# Substitutions in a nanobody directed at a plasmid stabilization system protein

Target, plasmid stabilization system protein: MVEIIWTELALSDLNDIAEYIALENVVAAKQLVQTVFTKVERLADFPESGRVPPELEHLNYREVVVSPCRVFYKYDDAKVRILFVMRAERDLRRLMLTKQ

Starting nanobody, numbered sequentially rather than by an antibody scheme: QLQLQESGPGLVKPSETLSLTCTVSGGSVSALVFSWGWIRQPPGKGLEWIGHISKLEPPKYNPSLENRVTISVDTSKNQFSLKLSSVTAADTAVYYCARIDGGHIIGSSGGSYYRGQGTLVTVSS

In silico complex, binder last:
Amino acid sequence: MVEIIWTELALSDLNDIAEYIALENVVAAKQLVQTVFTKVERLADFPESGRVPPELEHLNYREVVVSPCRVFYKYDDAKVRILFVMRAERDLRRLMLTKQ
Amino acid sequence: QLQLQESGPGLVKPSETLSLTCTVSGGSVSALVFSWGWIRQPPGKGLEWIGHISKLEPPKYNPSLENRVTISVDTSKNQFSLKLSSVTAADTAVYYCARIDGGHIIGSSGGSYYRGQGTLVTVSS
Repeated sequence: MVEIIWTELALSDLNDIAEYIALENVVAAKQLVQTVFTKVERLADFPESGRVPPELEHLNYREVVVSPCRVFYKYDDAKVRILFVMRAERDLRRLMLTKQ
Repeated sequence: QLQLQESGPGLVKPSETLSLTCTVSGGSVSALVFSWGWIRQPPGKGLEWIGHISKLEPPKYNPSLENRVTISVDTSKNQFSLKLSSVTAADTAVYYCARIDGGHIIGSSGGSYYRGQGTLVTVSS
């Protein structure tokens, strides 16, 4: 069984999205977080089930989509590391090119 | 930066209630993605998970302790607490409060957490 590791950045990202939704609908925000955790936990059994994001081709990223979230991870050394979370409408390519 | 600080009496008499508080700074006990929990380490033994609480689910406790344990949250003070009733010498341990990252299953290995420095609680007459 593969170990699942959440980074601080990924948890902060998810929390920020959920808290924004909670301003209007707390139940929807809680359901989103629960669904993300449930889907990510399945990666312990199926670590390569996420798709390859086309804007990160050849960079060994995979993603799980739980609308409106894209959850990005890498799988290596029997570990799945959840690296960051974005809302699906954001331009990942442009954001990644401006990061250090 | 996240800081967790345990506070409470270091000495508790047998049959009484052990009561500890964890003060959280650099984060919020109300955050949706975190669980808040308690761990202990009896002298010469491994870490034992006591229980945790979150905004997503009802509190979950270690089955061996569940009849004696209550974990609660005080959002106005950004604190969470532990009460362990009817203590005996077997409850002597270093107690840690913790933030648990992501989903968590009590008693399973894996997953990451931040813990405080710990506080020794001795159960003695």

All structures and binding effects described here are computed predictions, not experimental measurements.

## CDR1 and the helical surface around target N15

The first variant carries A31T in CDR1 of the binder, where the alanine only grazes target N15 and E19. The predicted effect is neutral, so the starting design remains the reference, meaning the best design so far, from which each variant is made and against which it is judged. The threonine makes the same marginal contacts, which suggests that this peripheral position has room for a slightly larger side chain but gains nothing from it.

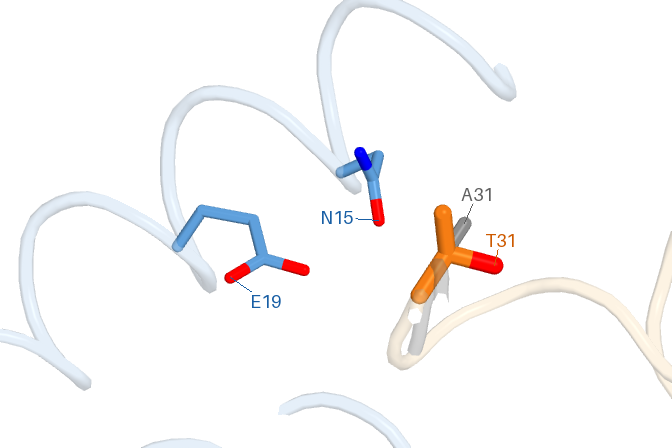
A31T beside target N15 and E19, with the old side chain in gray, the new one in orange and target residues in blue. In every panel, a dashed line is a polar contact in that particular model; the text goes by what most predictions agree on, which may be fewer bonds.

V33F replaces a CDR1 valine that sits against target L11, L14, N15, F37 and the target's own V33. The variant is expected to be a weaker binder and is set aside. It cannot be placed reliably on the target, so its contacts are unknown. A plausible explanation is that this largely nonpolar site fits a compact valine and lacks room for an aromatic ring.

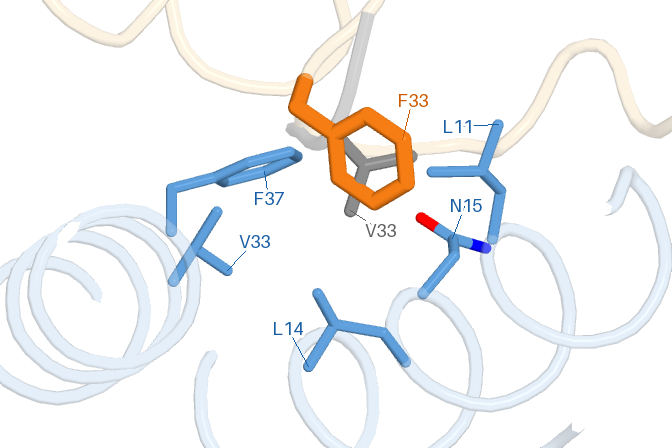
Binder substitution V33F among target L11, L14, N15, V33 and F37.

## CDR3 and the region of target W6, L11 and F37

In CDR3, G103D puts an aspartate in place of a glycine that lightly brushes target F37. The calculation strongly disfavors it, and the glycine stays. No dependable binding geometry emerges for the variant. A carboxylate may be poorly accommodated beside the aromatic ring, or the loop may need a backbone conformation that glycine adopts more easily.

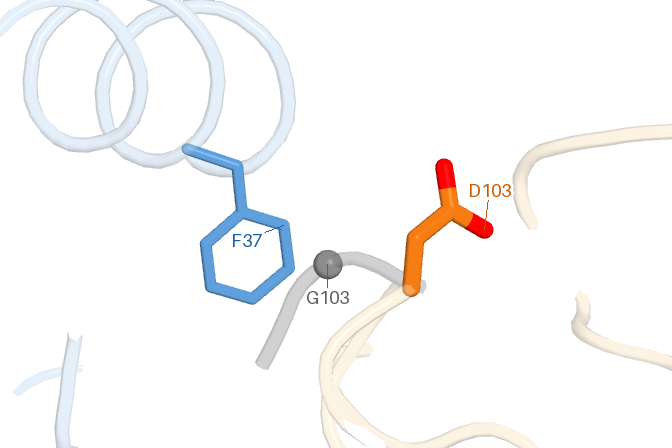
G103D near target F37, with the variant superimposed on the pose of the reference.

G102E alters the neighboring binder glycine, which has only faint contact with target W6, L11 and F37. This variant comes out far behind in the prediction and is dropped. Its position on the target is also uncertain. Glutamate would probably have to shed water among these hydrophobic side chains, with no positive charge to compensate.

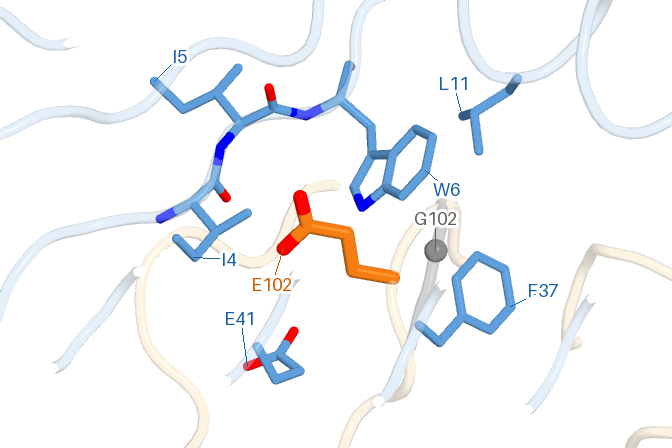
G102E overlaid on the pose of the reference, with target I4, I5, W6, L11, F37 and E41.

D101L replaces a CDR3 aspartate that rests on target L11 and lies close to the like charge of target E8. The modelled interface improves, and the variant becomes the reference. The leucine contacts target W6 as well as L11, although binder L32 loses its contact with target K30 and binder L56 its contact with target F37. The likely benefit is twofold: repulsion from E8 is removed, and a nonpolar side chain now meets a nonpolar surface.

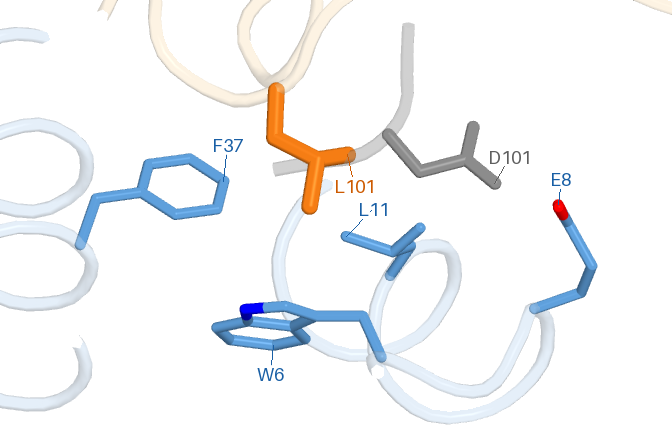
D101L with target W6, E8, L11 and F37.

The next variant combines I100G and S112P, at two CDR3 positions that have no persistent contact with the target. The predicted effect is positive, and both substitutions join D101L in the reference. G100 still makes no stable contact, and P112 just reaches target I4. Elsewhere, binder H104 now lies against target E41 and hydrogen bonds to it, while binder V33 loses contact with target F37. Because glycine frees the backbone and proline restricts it, the pair may reshape the loop, but their contributions cannot be separated.

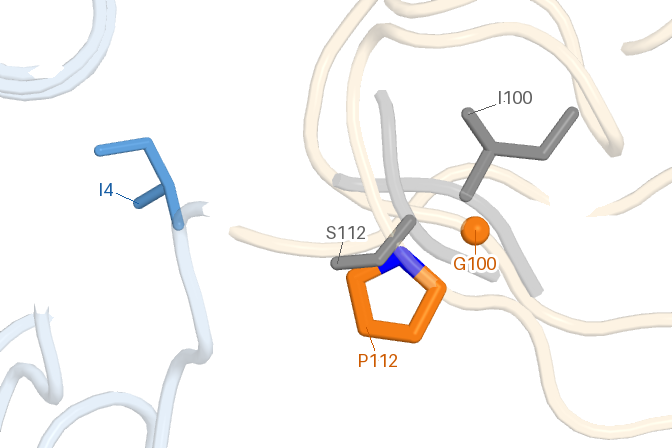
I100G and S112P, shown with target I4.

## CDR1 and CDR2 along the target helices

V33K introduces a lysine where the binder's valine now contacts target L14, N15 and V33 and forms a backbone hydrogen bond to N15. The variant is expected to be a much weaker binder and is not kept. The calculation finds no trustworthy arrangement of the complex. Lysine is both long and charged, so it probably adds the cost of burying a charge to the poor fit suspected for phenylalanine.

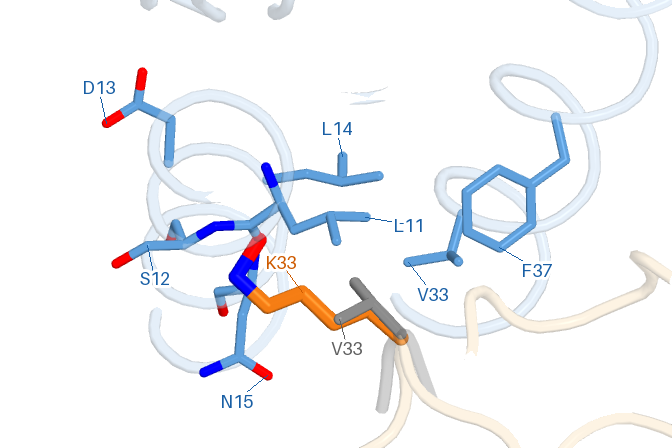
Binder substitution V33K with target residues including L11, L14, N15, V33 and F37.

L32D changes the adjacent CDR1 leucine, whose side chain lies over target A18 and E19 while its backbone hydrogen bonds to target N15. The predicted effect is strongly negative, and the leucine is retained. The new contacts cannot be assigned with confidence. Aspartate would offer little nonpolar surface to A18 and would bring a negative charge near E19, either of which could be costly.

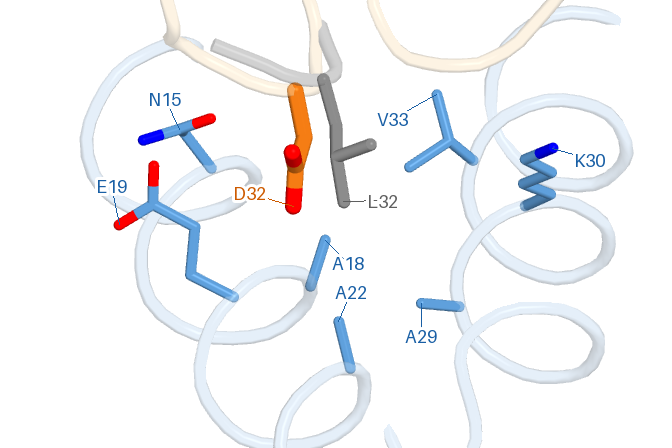
L32D with target residues including N15, A18, E19 and K30.

A31S and V33M are made together in CDR1. In the reference, binder A31 skims target N15 and E19, and binder V33 is seated against target L14, N15 and V33. The modelled interface deteriorates sharply, and neither substitution is carried forward. S31 hydrogen bonds to N15, and M33 reaches target L11 and F37 in addition to the valine's partners. However, the backbone hydrogen bond of binder L32 moves from target N15 to E19, its packing against E19 gives way to contact with target K30, and binder L56 parts from target V33. The new contacts may therefore come at the price of displacing their neighbors, though the loss cannot be assigned to either substitution alone.

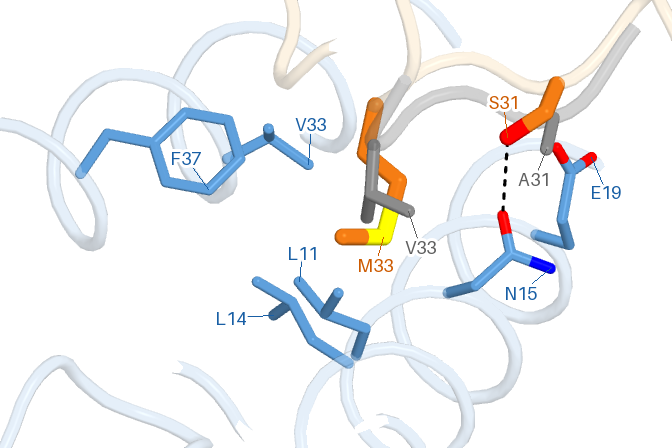
Binder substitutions A31S and V33M with target L11, L14, N15, E19, V33 and F37.

In CDR2, K55D reverses the charge of a residue that engages target K30 through a backbone hydrogen bond. The variant comes out behind in the prediction, leaving the reference unchanged. The aspartate keeps that bond, while binder V33 gains contact with target F37 and binder P112 with target W6. An acid near K30 might seem attractive, but no salt bridge forms, and the contacts do not explain the decline.

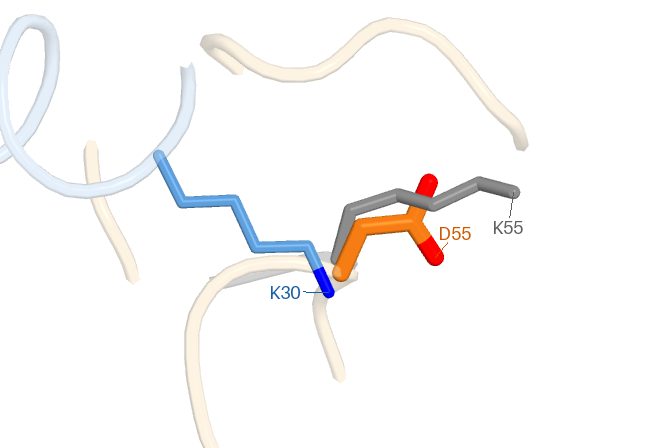
K55D beside target K30.

L32K places a lysine at the CDR1 position where leucine covers target A18 and E19. It is heavily disfavored by the calculation and is discarded. The lysine preserves the backbone hydrogen bond to target N15, touches target E19 and A22, and forms a salt bridge with E19. Contact with A18 is lost, as is the packing of binder H104 against target E41. A salt bridge that competes with water often contributes little, and here it apparently cannot replace the nonpolar contact made by leucine.

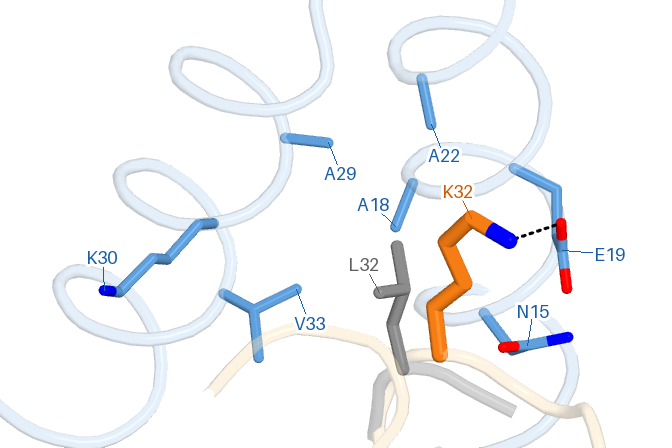
L32K with target residues including N15, A18, E19 and A22.

## Contacts at target E8 and A18

R99K exchanges one basic residue for another in CDR3, where the arginine forms a salt bridge with target E8. The predicted effect is large and negative, so the arginine stays. The lysine has no lasting contact with the target, and binder V33 loses its backbone hydrogen bond to target N15. Positive charge alone seems insufficient: pairing with E8 probably depends on the longer reach of arginine and the hydrogen bonding geometry of its flat guanidinium group.

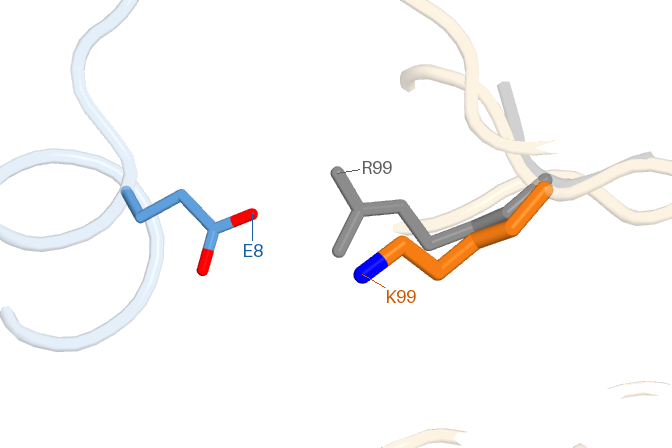
R99K and target E8.

L32T puts a small polar residue in place of the CDR1 leucine that rests on target A18 and E19. The variant falls far behind the reference in the prediction and is not adopted. The threonine makes backbone hydrogen bonds to target N15 and E19, but the side-chain packing is gone. Taken with aspartate and lysine, this suggests that the position needs the hydrophobic bulk of leucine more than it needs an added polar interaction.

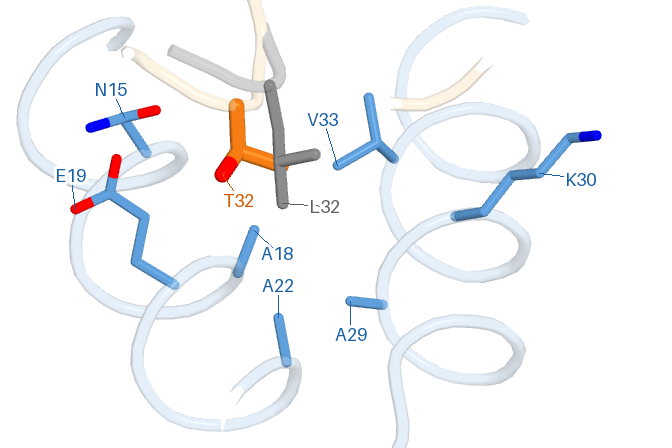
L32T with target residues including N15, A18, E19 and A22.

## The nonpolar patch around target V33 and F37, and the polar rim

G102L adds a side chain to CDR3 where the glycine of the reference makes only glancing contact with target F37. The variant is expected to be a stronger binder and becomes the reference. The leucine settles against target V33, and binder E57 in CDR2 gains packing and a salt bridge with target K30. In exchange, binder L56, L101 and H104 lose their packing against target V33, W6 and E41, respectively. The contrast with G102E, although that was made in an earlier background, suggests that this space accepts a sizable side chain provided it is nonpolar.

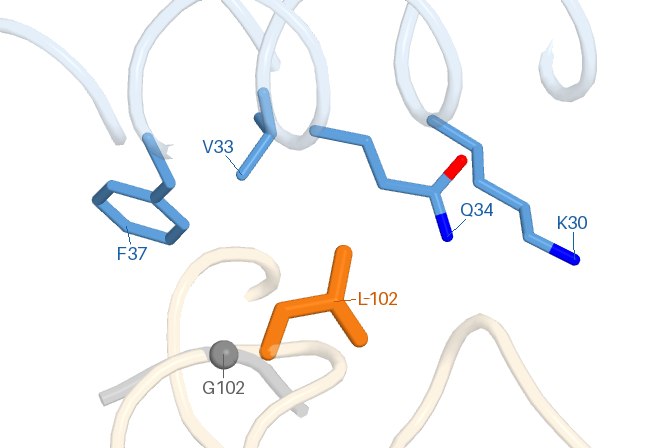
G102L with target K30, V33, Q34 and F37.

A31I enlarges the CDR1 alanine that lies at the fringe of target N15 and E19. The calculation disfavors the change, and the alanine is kept. The isoleucine makes closer contact with N15. Since threonine was tolerated here in the starting design, the larger, wholly nonpolar side chain may crowd the asparagine or shield its amide from water without offering a hydrogen bond.

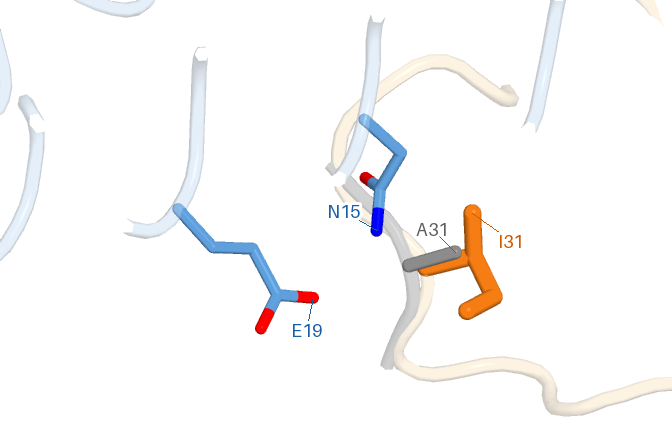
A31I beside target N15 and E19.

L101F substitutes an aromatic ring for the CDR3 leucine, which in the current reference contacts target L11 and F37. The modelled interface deteriorates, and the leucine remains. The phenylalanine keeps both partners and adds target W6, so the contacts alone do not account for the result. The rigid ring may simply fit this surface less comfortably than leucine does.

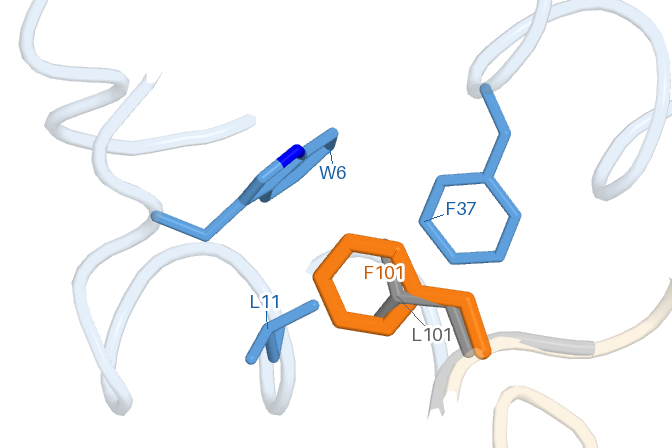
L101F with target W6, L11 and F37.

## The interface as a whole

The best design is the variant obtained with G102L, which carries I100G, D101L, G102L and S112P, all in CDR3. It comes out far ahead of the starting nanobody in the prediction, and its interface is modelled with confidence.

Its sequence is: QLQLQESGPGLVKPSETLSLTCTVSGGSVSALVFSWGWIRQPPGKGLEWIGHISKLEPPKYNPSLENRVTISVDTSKNQFSLKLSSVTAADTAVYYCARGLLGHIIGSSGGPYYRGQGTLVTVSS

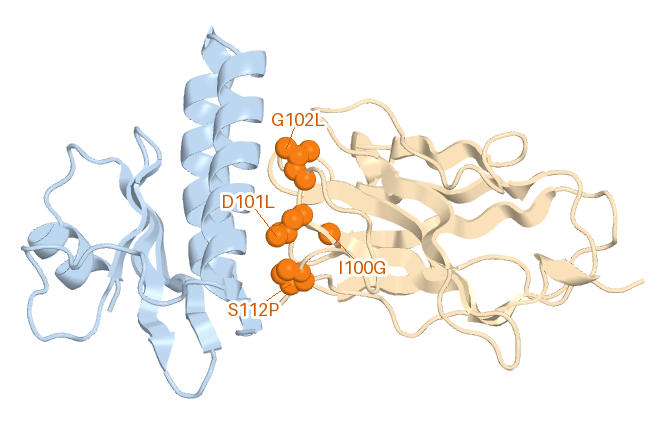
The complete final complex, with the target in pale blue, the binder in pale orange and the side chains that differ from the start as orange spheres.

The predictions favor a binder that covers the target's nonpolar helical surface with aliphatic side chains of the appropriate size. In CDR1, this means leucine at position 32 over target A18 and E19, and a compact valine at 33 against target L14, N15 and V33, with both backbones hydrogen bonded to N15. In CDR3, it means leucine at 101 against target L11 and F37, and leucine at 102 against target V33. Binder F34 and L56 add contacts with target L11 and K30, respectively, although neither was varied.

Polar interactions surround this core. Arginine at binder position 99 pairs with target E8 and is strongly preferred over lysine. Binder E57 engages target K30 and Q34, and binder H104 hydrogen bonds to target E41, though these positions were not tested directly. G100 and P112 are favored as a pair, probably through their effect on loop shape.

The predictions argue against acidic residues at binder positions 55 and 101 to 103, polar or charged replacements at 32, larger or charged residues at 33, and extra hydrophobic bulk such as isoleucine at 31 or phenylalanine at 101. An added hydrogen bond or salt bridge is not favored when it comes at the expense of the packing that seats CDR1 on the target.